The target is RaiA, a ribosome-associated translation inhibitor from Flavobacteriaceae. Its binding site spans several β-strands, their neighboring loops and the end of a helix.

Target sequence: MDVNFNYVHVKASSRLEEMTKDKLNKLKERYDFLVAAEVFFKTENSSSNEKGRICEIKLSLPGPLIFAASNQENFDQAINKCVSEVRSQLQKRKEKMMSHT

The starting design is a helical minibinder of 71 residues: GPTLAEIEGLTFAQVVDLYKERVRDPNFNLSREKMDLLDRVFFRLYGELKRERRERLRAAGEPVPPGLMEQ

This is the structural model for those sequences.
């Protein structure tokens, strides 16, 4: 699927992009109505604890957009949390689509 | 922006491009009525493409993957 990456005060990383694309492409296999994704990697200069690595995922598909955001200690954790959250929303969307076909 | 009649006549590639613009263009602005129509056009065209692929595989004597079975 088509995935765009956006970095806000974060150096671009092919490792993060490959990790994220792999996870989103696996979602596309199960949720074939997925069309595209916009992914943001951000940092937050908060004095709060050890967080500040932010991942945001916007998914385009029929119906309302699906969105998740996560602020974690590292981008790997933030990606995993975002993917888990969008997967849950995708499953609910798929169930609604199947009940109306 | 496109009219309802224009949305009804889009190709699948054009429909996909609109869904990409929806997440990429902060100025993207279609009414709810137009978005509802776009969603319906998406599923109609996607269903037609899956049916055509199933028919081509069957005509070639090849197995139809479970993901292409009729719903």
């Amino acid at each position: 699927m088509d995935v765009n990456f956006n970095y806000v005060h974060v150096k671009a990383s092919s490792r993060l992009e490959e990790m994220t694309k792999d996870k989103l492409n696996k979602l596309k296999e199960r949720y074939d109505f997925l069309v595209a994704a916009e992914v943001f990697f951000k940092t937050e200069n908060s004095s709060s604890n050890e967080k500040g690595r932010i991942c945001e995922i916007k998914l385009s598909l029929p119906g309302p957009l699906i969105f998740a955001a996560s602020n974690q200690e590292n981008f790997d954790q933030a990606i995993n949390k975002c993917v888990s959250e969008v997967r849950s929303q995708l499953q609910k969307r798929k169930e609604k689509m199947m009940s109306h076909t | 922006g496109p009219t309802l009649a224009e949305i009804e006549g889009l190709t699948f590639a054009q429909v996909v491009d609109l869904y990409k613009e929806r997440v990429r263009d902060p100025n993207f602005n279609l009414s709810r009525e137009k978005m509802d129509l776009l969603d319906r056009v998406f599923f109609r065209l996607y269903g037609e493409l899956k049916r055509e692929r199933r028919e081509r595989l069957r005509a070639a004597g090849e197995p139809v993957p479970p993901g292409l079975m009729e719903q």

All structures and binding effects here, however plausible, are computed rather than measured. Mutations always refer to the binder. Each mutant is made from, and compared with, the current lead, initially the starting design.

What does R22V/R24K do in helix 2? R22 hydrogen-bonds to the backbone of target L61 and G63 and rests on L65, while R24 forms salt bridges with target D2 and E38. Predicted affinity decreases. No reliable pose emerges, but valine cannot supply arginine's side-chain hydrogen bonds, and lysine may be an imperfect substitute despite its charge.

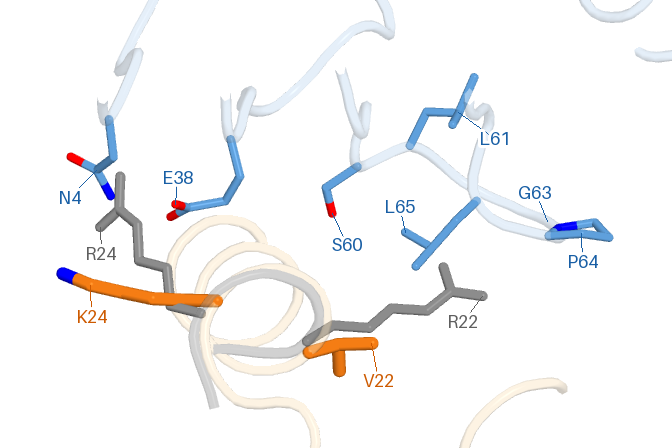
R22V/R24K near target E38, L61 and G63, with old side chains gray, new ones orange and target residues blue. Each close-up shows one of several predicted models, with close polar atoms joined by dashes; the text follows the consensus of the predictions, so the two can differ.

How does D39T/Y46N fare in helix 3? D39 touches target P62 and hydrogen-bonds to the G63 backbone; Y46 hydrogen-bonds to target D32. The mutant ranks lower. Its placement is uncertain, though the new side chains may fail to reach those partners.

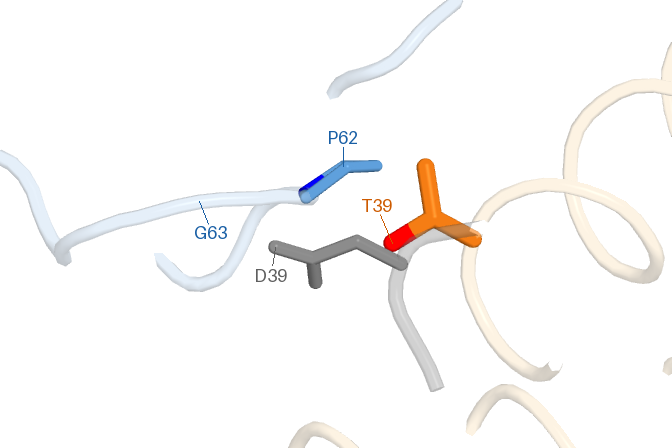
D39T beside target P62 and G63.

What follows from F42Y/K50R? F42 lies against target F33, V35 and P62, and K50, also in helix 3, grazes target D32. The result is a predicted loss. R50 gains a salt bridge to target D32, but Y42 loses target F33, suggesting that a hydroxyl fits poorly in this nonpolar patch.

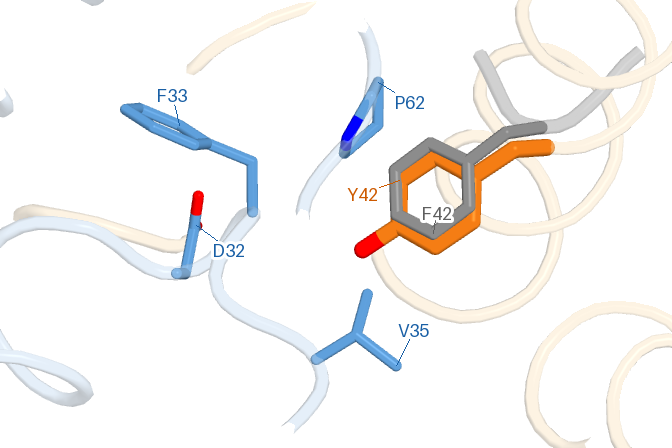
F42Y among target D32, F33, V35 and P62.

And F43V/K50H? F43, in helix 3, contacts target P62 and M97, while K50 only brushes target D32. The pair is predicted to weaken binding. H50 remains marginal and V43 has no lasting contact, although binder L68 now meets target F33. Valine is probably too short to replace the ring.

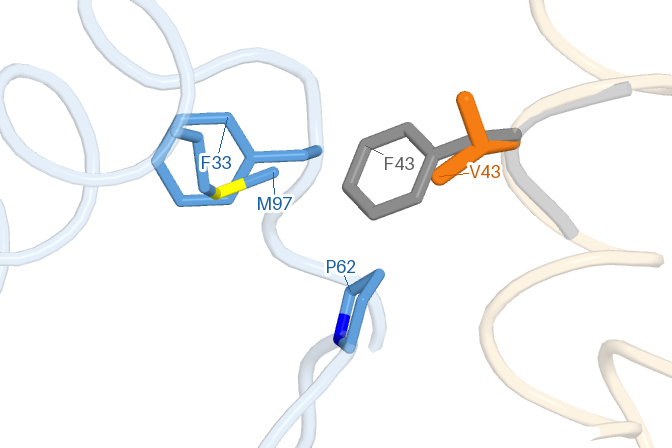
F43V with target F33, P62 and M97.

Where does A5E/Y19L rank? A5, in helix 1, is off the interface. Y19, in helix 2, touches target V35, L61 and P62 and makes a backbone hydrogen bond with S60. The mutant ranks lower. E5 stays unengaged and binder K20 picks up target V35, but L19 loses target P62. Aromatic rings pack well against proline, which may explain the cost.

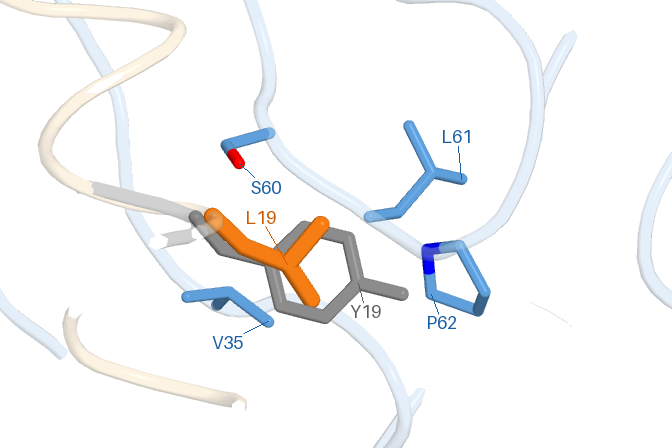
Y19L beside target V35, S60, L61 and P62.

What happens with F42A/F43S? Together the two phenylalanine rings cover target F33, V35, P62 and M97. Predicted affinity decreases sharply, and the binder cannot be placed reliably. Two such small replacements probably leave much of that hydrophobic surface uncovered.

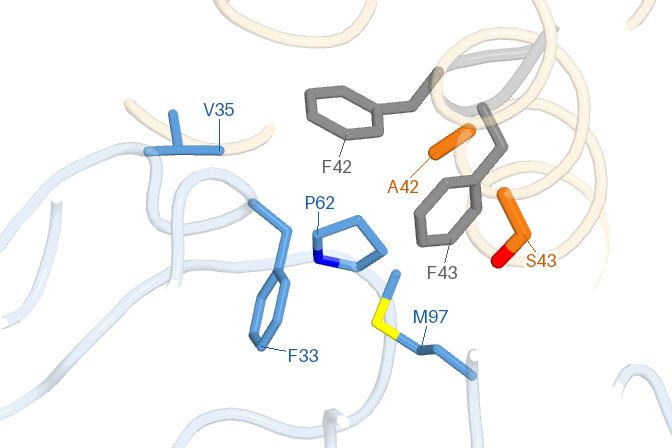
F42A/F43S with target F33, V35, P62 and M97.

How does V23Y/R24Y compare? In helix 2, V23 sits against target E38, S60 and L65, and R24 pairs with target D2 and E38. The predicted loss is large, with no dependable pose. Tyrosine may crowd position 23, and it cannot form salt bridges at 24.

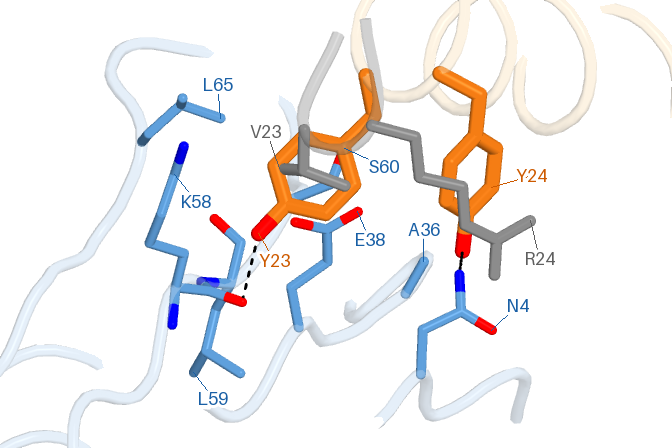
V23Y/R24Y near target N4, E38, S60 and L65.

What comes of R22L/K50H? R22 holds the target backbone at L61 and G63, whereas K50 hardly reaches target D32. Predicted affinity decreases. Neither new residue keeps a steady contact, and one likely cost is that leucine's side chain cannot donate hydrogen bonds to the loop.

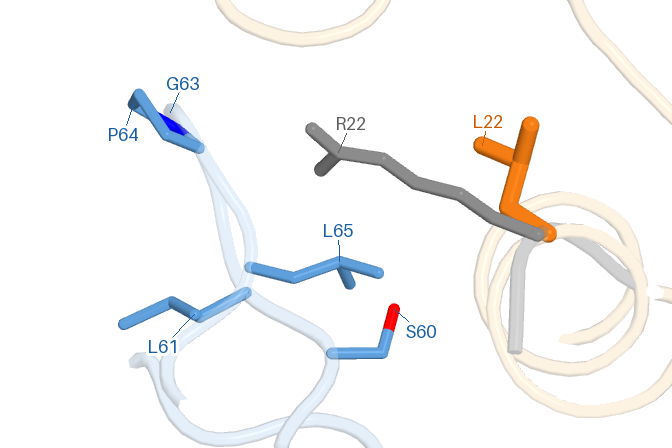
R22L beside target L61, G63 and L65.

What about the polar pair R22H/D39N? Both original residues hydrogen-bond to the backbone of target G63. This mutant ranks lower, and its pose is unresolved. Polarity alone seems insufficient, perhaps because the loop demands a particular reach and geometry.

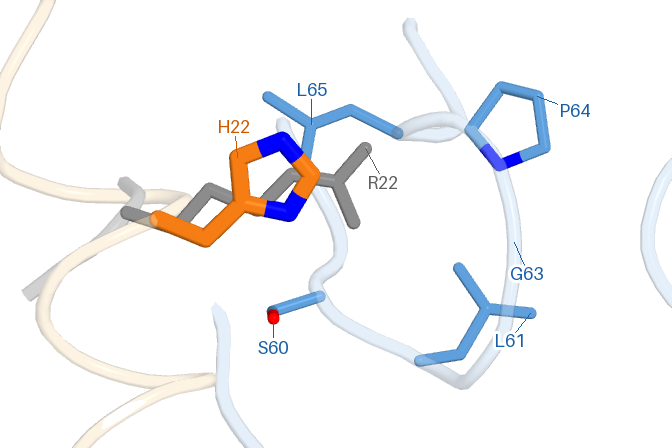
R22H alongside target S60, L61, G63, P64 and L65.

How does the interface respond to V23H/F42M? V23 contacts target E38, S60 and L65; F42 covers target F33, V35 and P62. The mutations are predicted to weaken binding greatly. No trustworthy structure results, but histidine may be too bulky, and flexible methionine lacks a ring's flat face.

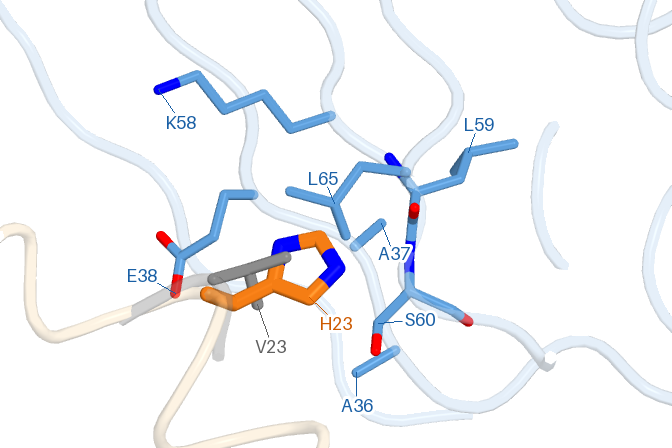
V23H among target E38, K58, S60 and L65.

What is the effect of Y19F/K20D? Y19 lies on target V35, L61 and P62, and its neighbor K20 forms a salt bridge with target D2. There is a predicted loss, without a clear pose. Aspartate may repel target D2, though the missing tyrosine hydroxyl could also matter.

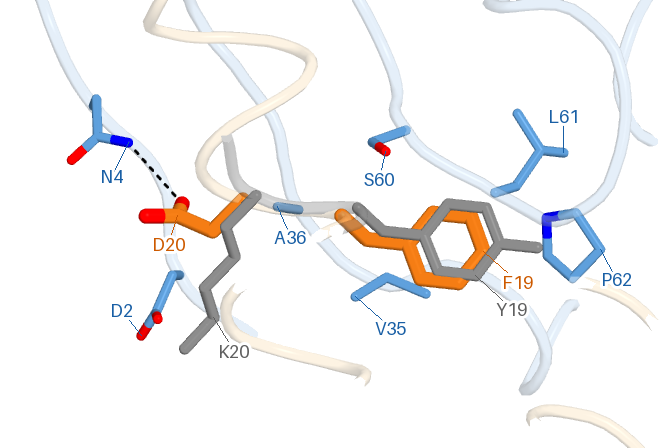
Y19F/K20D near target D2, V35, L61 and P62.

Where does R22Y/F42I land? R22 bonds to the target loop at L61 and G63, and F42 meets target F33, V35 and P62. The mutant ranks far lower and has no convincing placement. Tyrosine probably cannot reproduce arginine's bonds, nor branched isoleucine the ring's packing.

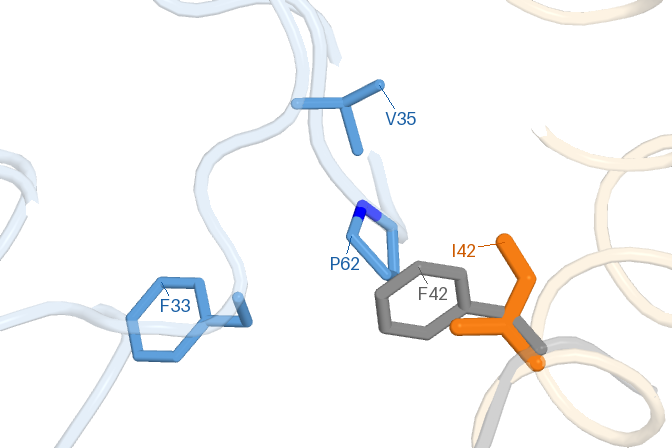
F42I, laid onto the earlier design's pose, with target F33, V35 and P62.

What does G47M/M69E do? Neither G47 in helix 3 nor M69 in helix 4 contacts the target steadily. Predicted affinity increases, and this mutant becomes the current lead. The new residues also lack steady contacts, although binder Y46 now touches target F33. Replacing glycine might stabilize the helix, but the contacts do not settle the cause or which mutation matters.

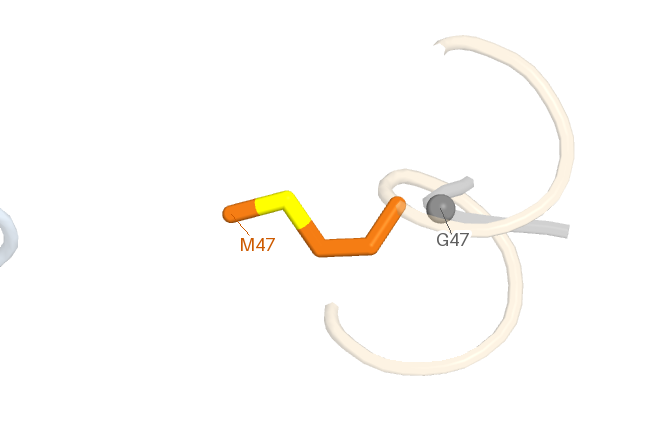
G47M, with no target residue close enough to draw.

How does V16M/F42E fare on this background? V16, in helix 2, touches target V35, as does F42, which also covers target F33 and P62. Predicted affinity decreases steeply. The binder adopts a different pose, with M16 on target E95 and E42 forming salt bridges to target R30 and K94. A charge probably cannot be accommodated in the original hydrophobic patch.

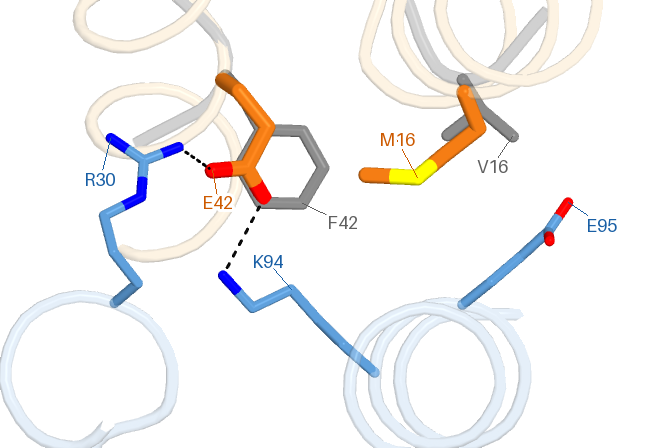
V16M/F42E near target R30, K94 and E95, with the old binder laid onto the new pose.

And V16W/K50H? V16 rests on target V35, and in the current lead K50 forms a salt bridge with target D32. The mutant ranks far lower. W16 reaches target F33, L34 and V35, and H50 hydrogen-bonds to target D32. However, the pose shifts: binder Y19 loses target S60 and L61, and binder K20 stops packing against target D2. Tryptophan may gain its contacts by displacing helix 2.

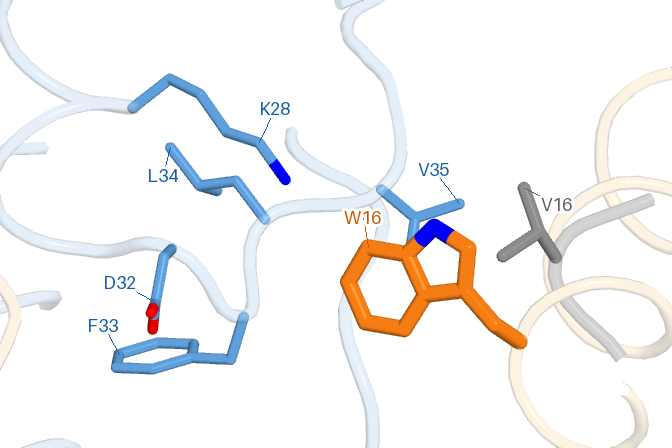
V16W beside target F33, L34 and V35.

What does Y19F/V23Y bring? Y19 covers target V35, L61 and P62 and makes a backbone hydrogen bond with S60, while V23 nestles against target E38, S60 and L65. The outcome is a large predicted loss, and the binder's position is left in doubt. As in the earlier mutants with a ring at position 23, crowding against the strands is plausible, but removing the hydroxyl at 19 may contribute too.

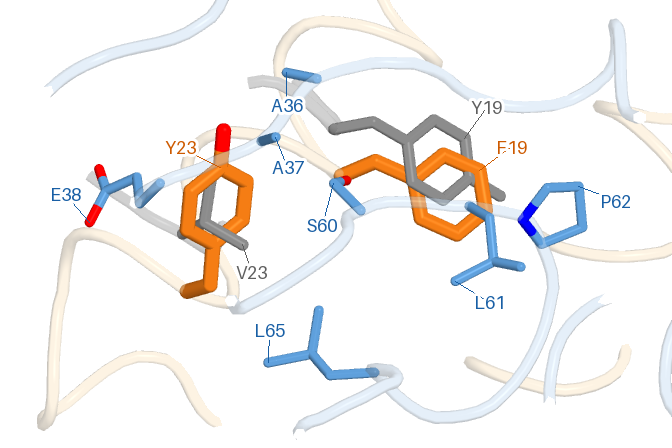
Y19F/V23Y near target E38, S60, L61, P62 and L65.

What happens with K20T/Q71I? K20 pairs with target D2, while the terminal Q71 skims target M98. The pair is predicted to strengthen binding and is carried into the current lead. T20 meets target A36, and I71 has no steady partner. Binder V23 trades target E38 for K58, while binder R24 gives up packing on target E38 and gains hydrogen bonds to the D2 and A37 backbone. The smaller threonine may let R24 settle against the strands, though neither mutation is tested alone.

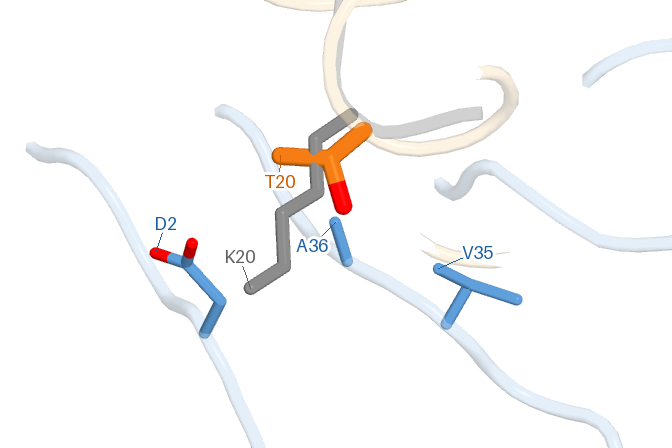
K20T beside target D2, V35 and A36.

How does R22T/K50R compare? R22 hydrogen-bonds to the backbone of target L61 and G63 and leans on L65; K50 forms a salt bridge with target D32. Predicted affinity decreases greatly. R50 keeps that salt bridge, but T22 only grazes target S60. Elsewhere, binder R24 again lies against target E38, and binder F43 loses target T101. Threonine is probably too short to hold the loop as arginine does.

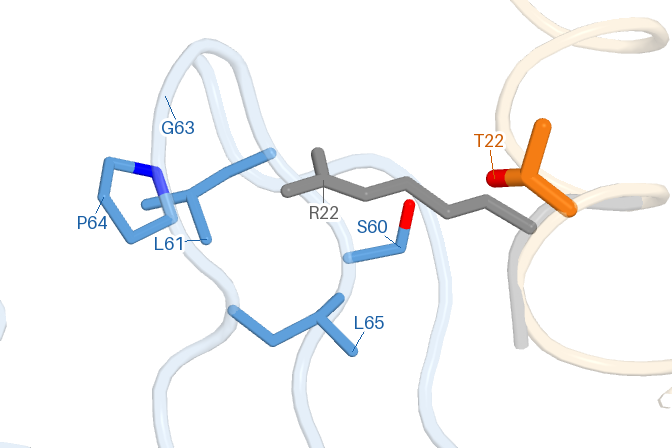
R22T alongside target S60, L61, G63 and L65.

What follows from F42L/M47N? F42 spans target F33, V35 and P62, while M47 just brushes target T101. The mutant ranks far lower. L42 retains only target P62, and N47 has no lasting contact. Binder Y19, V23 and F43 pick up some packing, but T20 leaves target A36 and R24 loses its hydrogen bonds to the target backbone. Leucine seems unable to cover the whole patch, and asparagine may also support the helix less well than methionine.

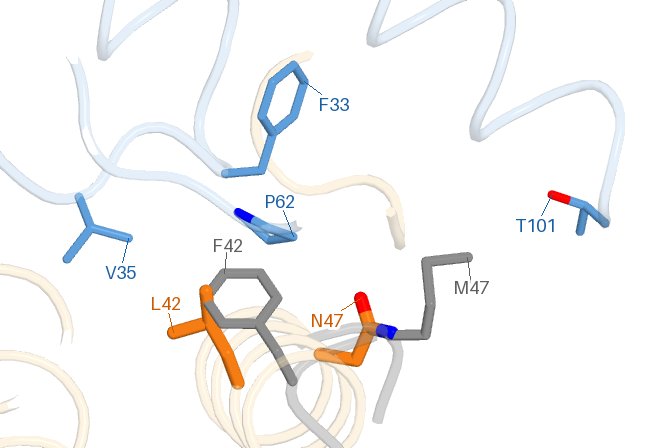
F42L/M47N with target F33, V35, P62 and T101.

The best design overall carries K20T/G47M/M69E/Q71I. It ranks far higher than the starting design, and its interface is predicted with confidence.

Final sequence: GPTLAEIEGLTFAQVVDLYTERVRDPNFNLSREKMDLLDRVFFRLYMELKRERRERLRAAGEPVPPGLEEI

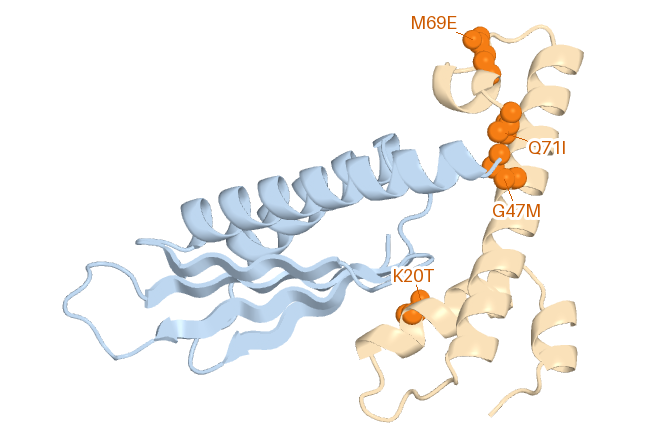
The whole final complex, with the target pale blue, the binder pale orange and the side chains of K20T/G47M/M69E/Q71I as orange spheres.

For this target, the predictions favor a binder whose helices 2 and 3 cover a hydrophobic patch and surround it with polar contacts. Binder Y19 and F42 lay aromatic rings on target V35 and P62, with F42 and Y46 also covering target F33, and F43 reaching target M97 and T101. Compact valines suit positions 16 and 23. Around this core, binder R22 and D39 hydrogen-bond to the backbone of the target loop at L61 to G63, R24 forms salt bridges with target D2 and E38, and Y46 and K50 engage target D32. A small, neutral threonine at 20 and methionine at 47 accompany the predicted gains, though each comes with a partner mutation, so their own shares are unknown.

With the same caution about paired mutations, the predictions argue against bulkier side chains at 16 and 23, a negative charge at 20, smaller residues at 19, 43 and 46, and replacing R22, R24, D39 or F42, even with something chemically similar.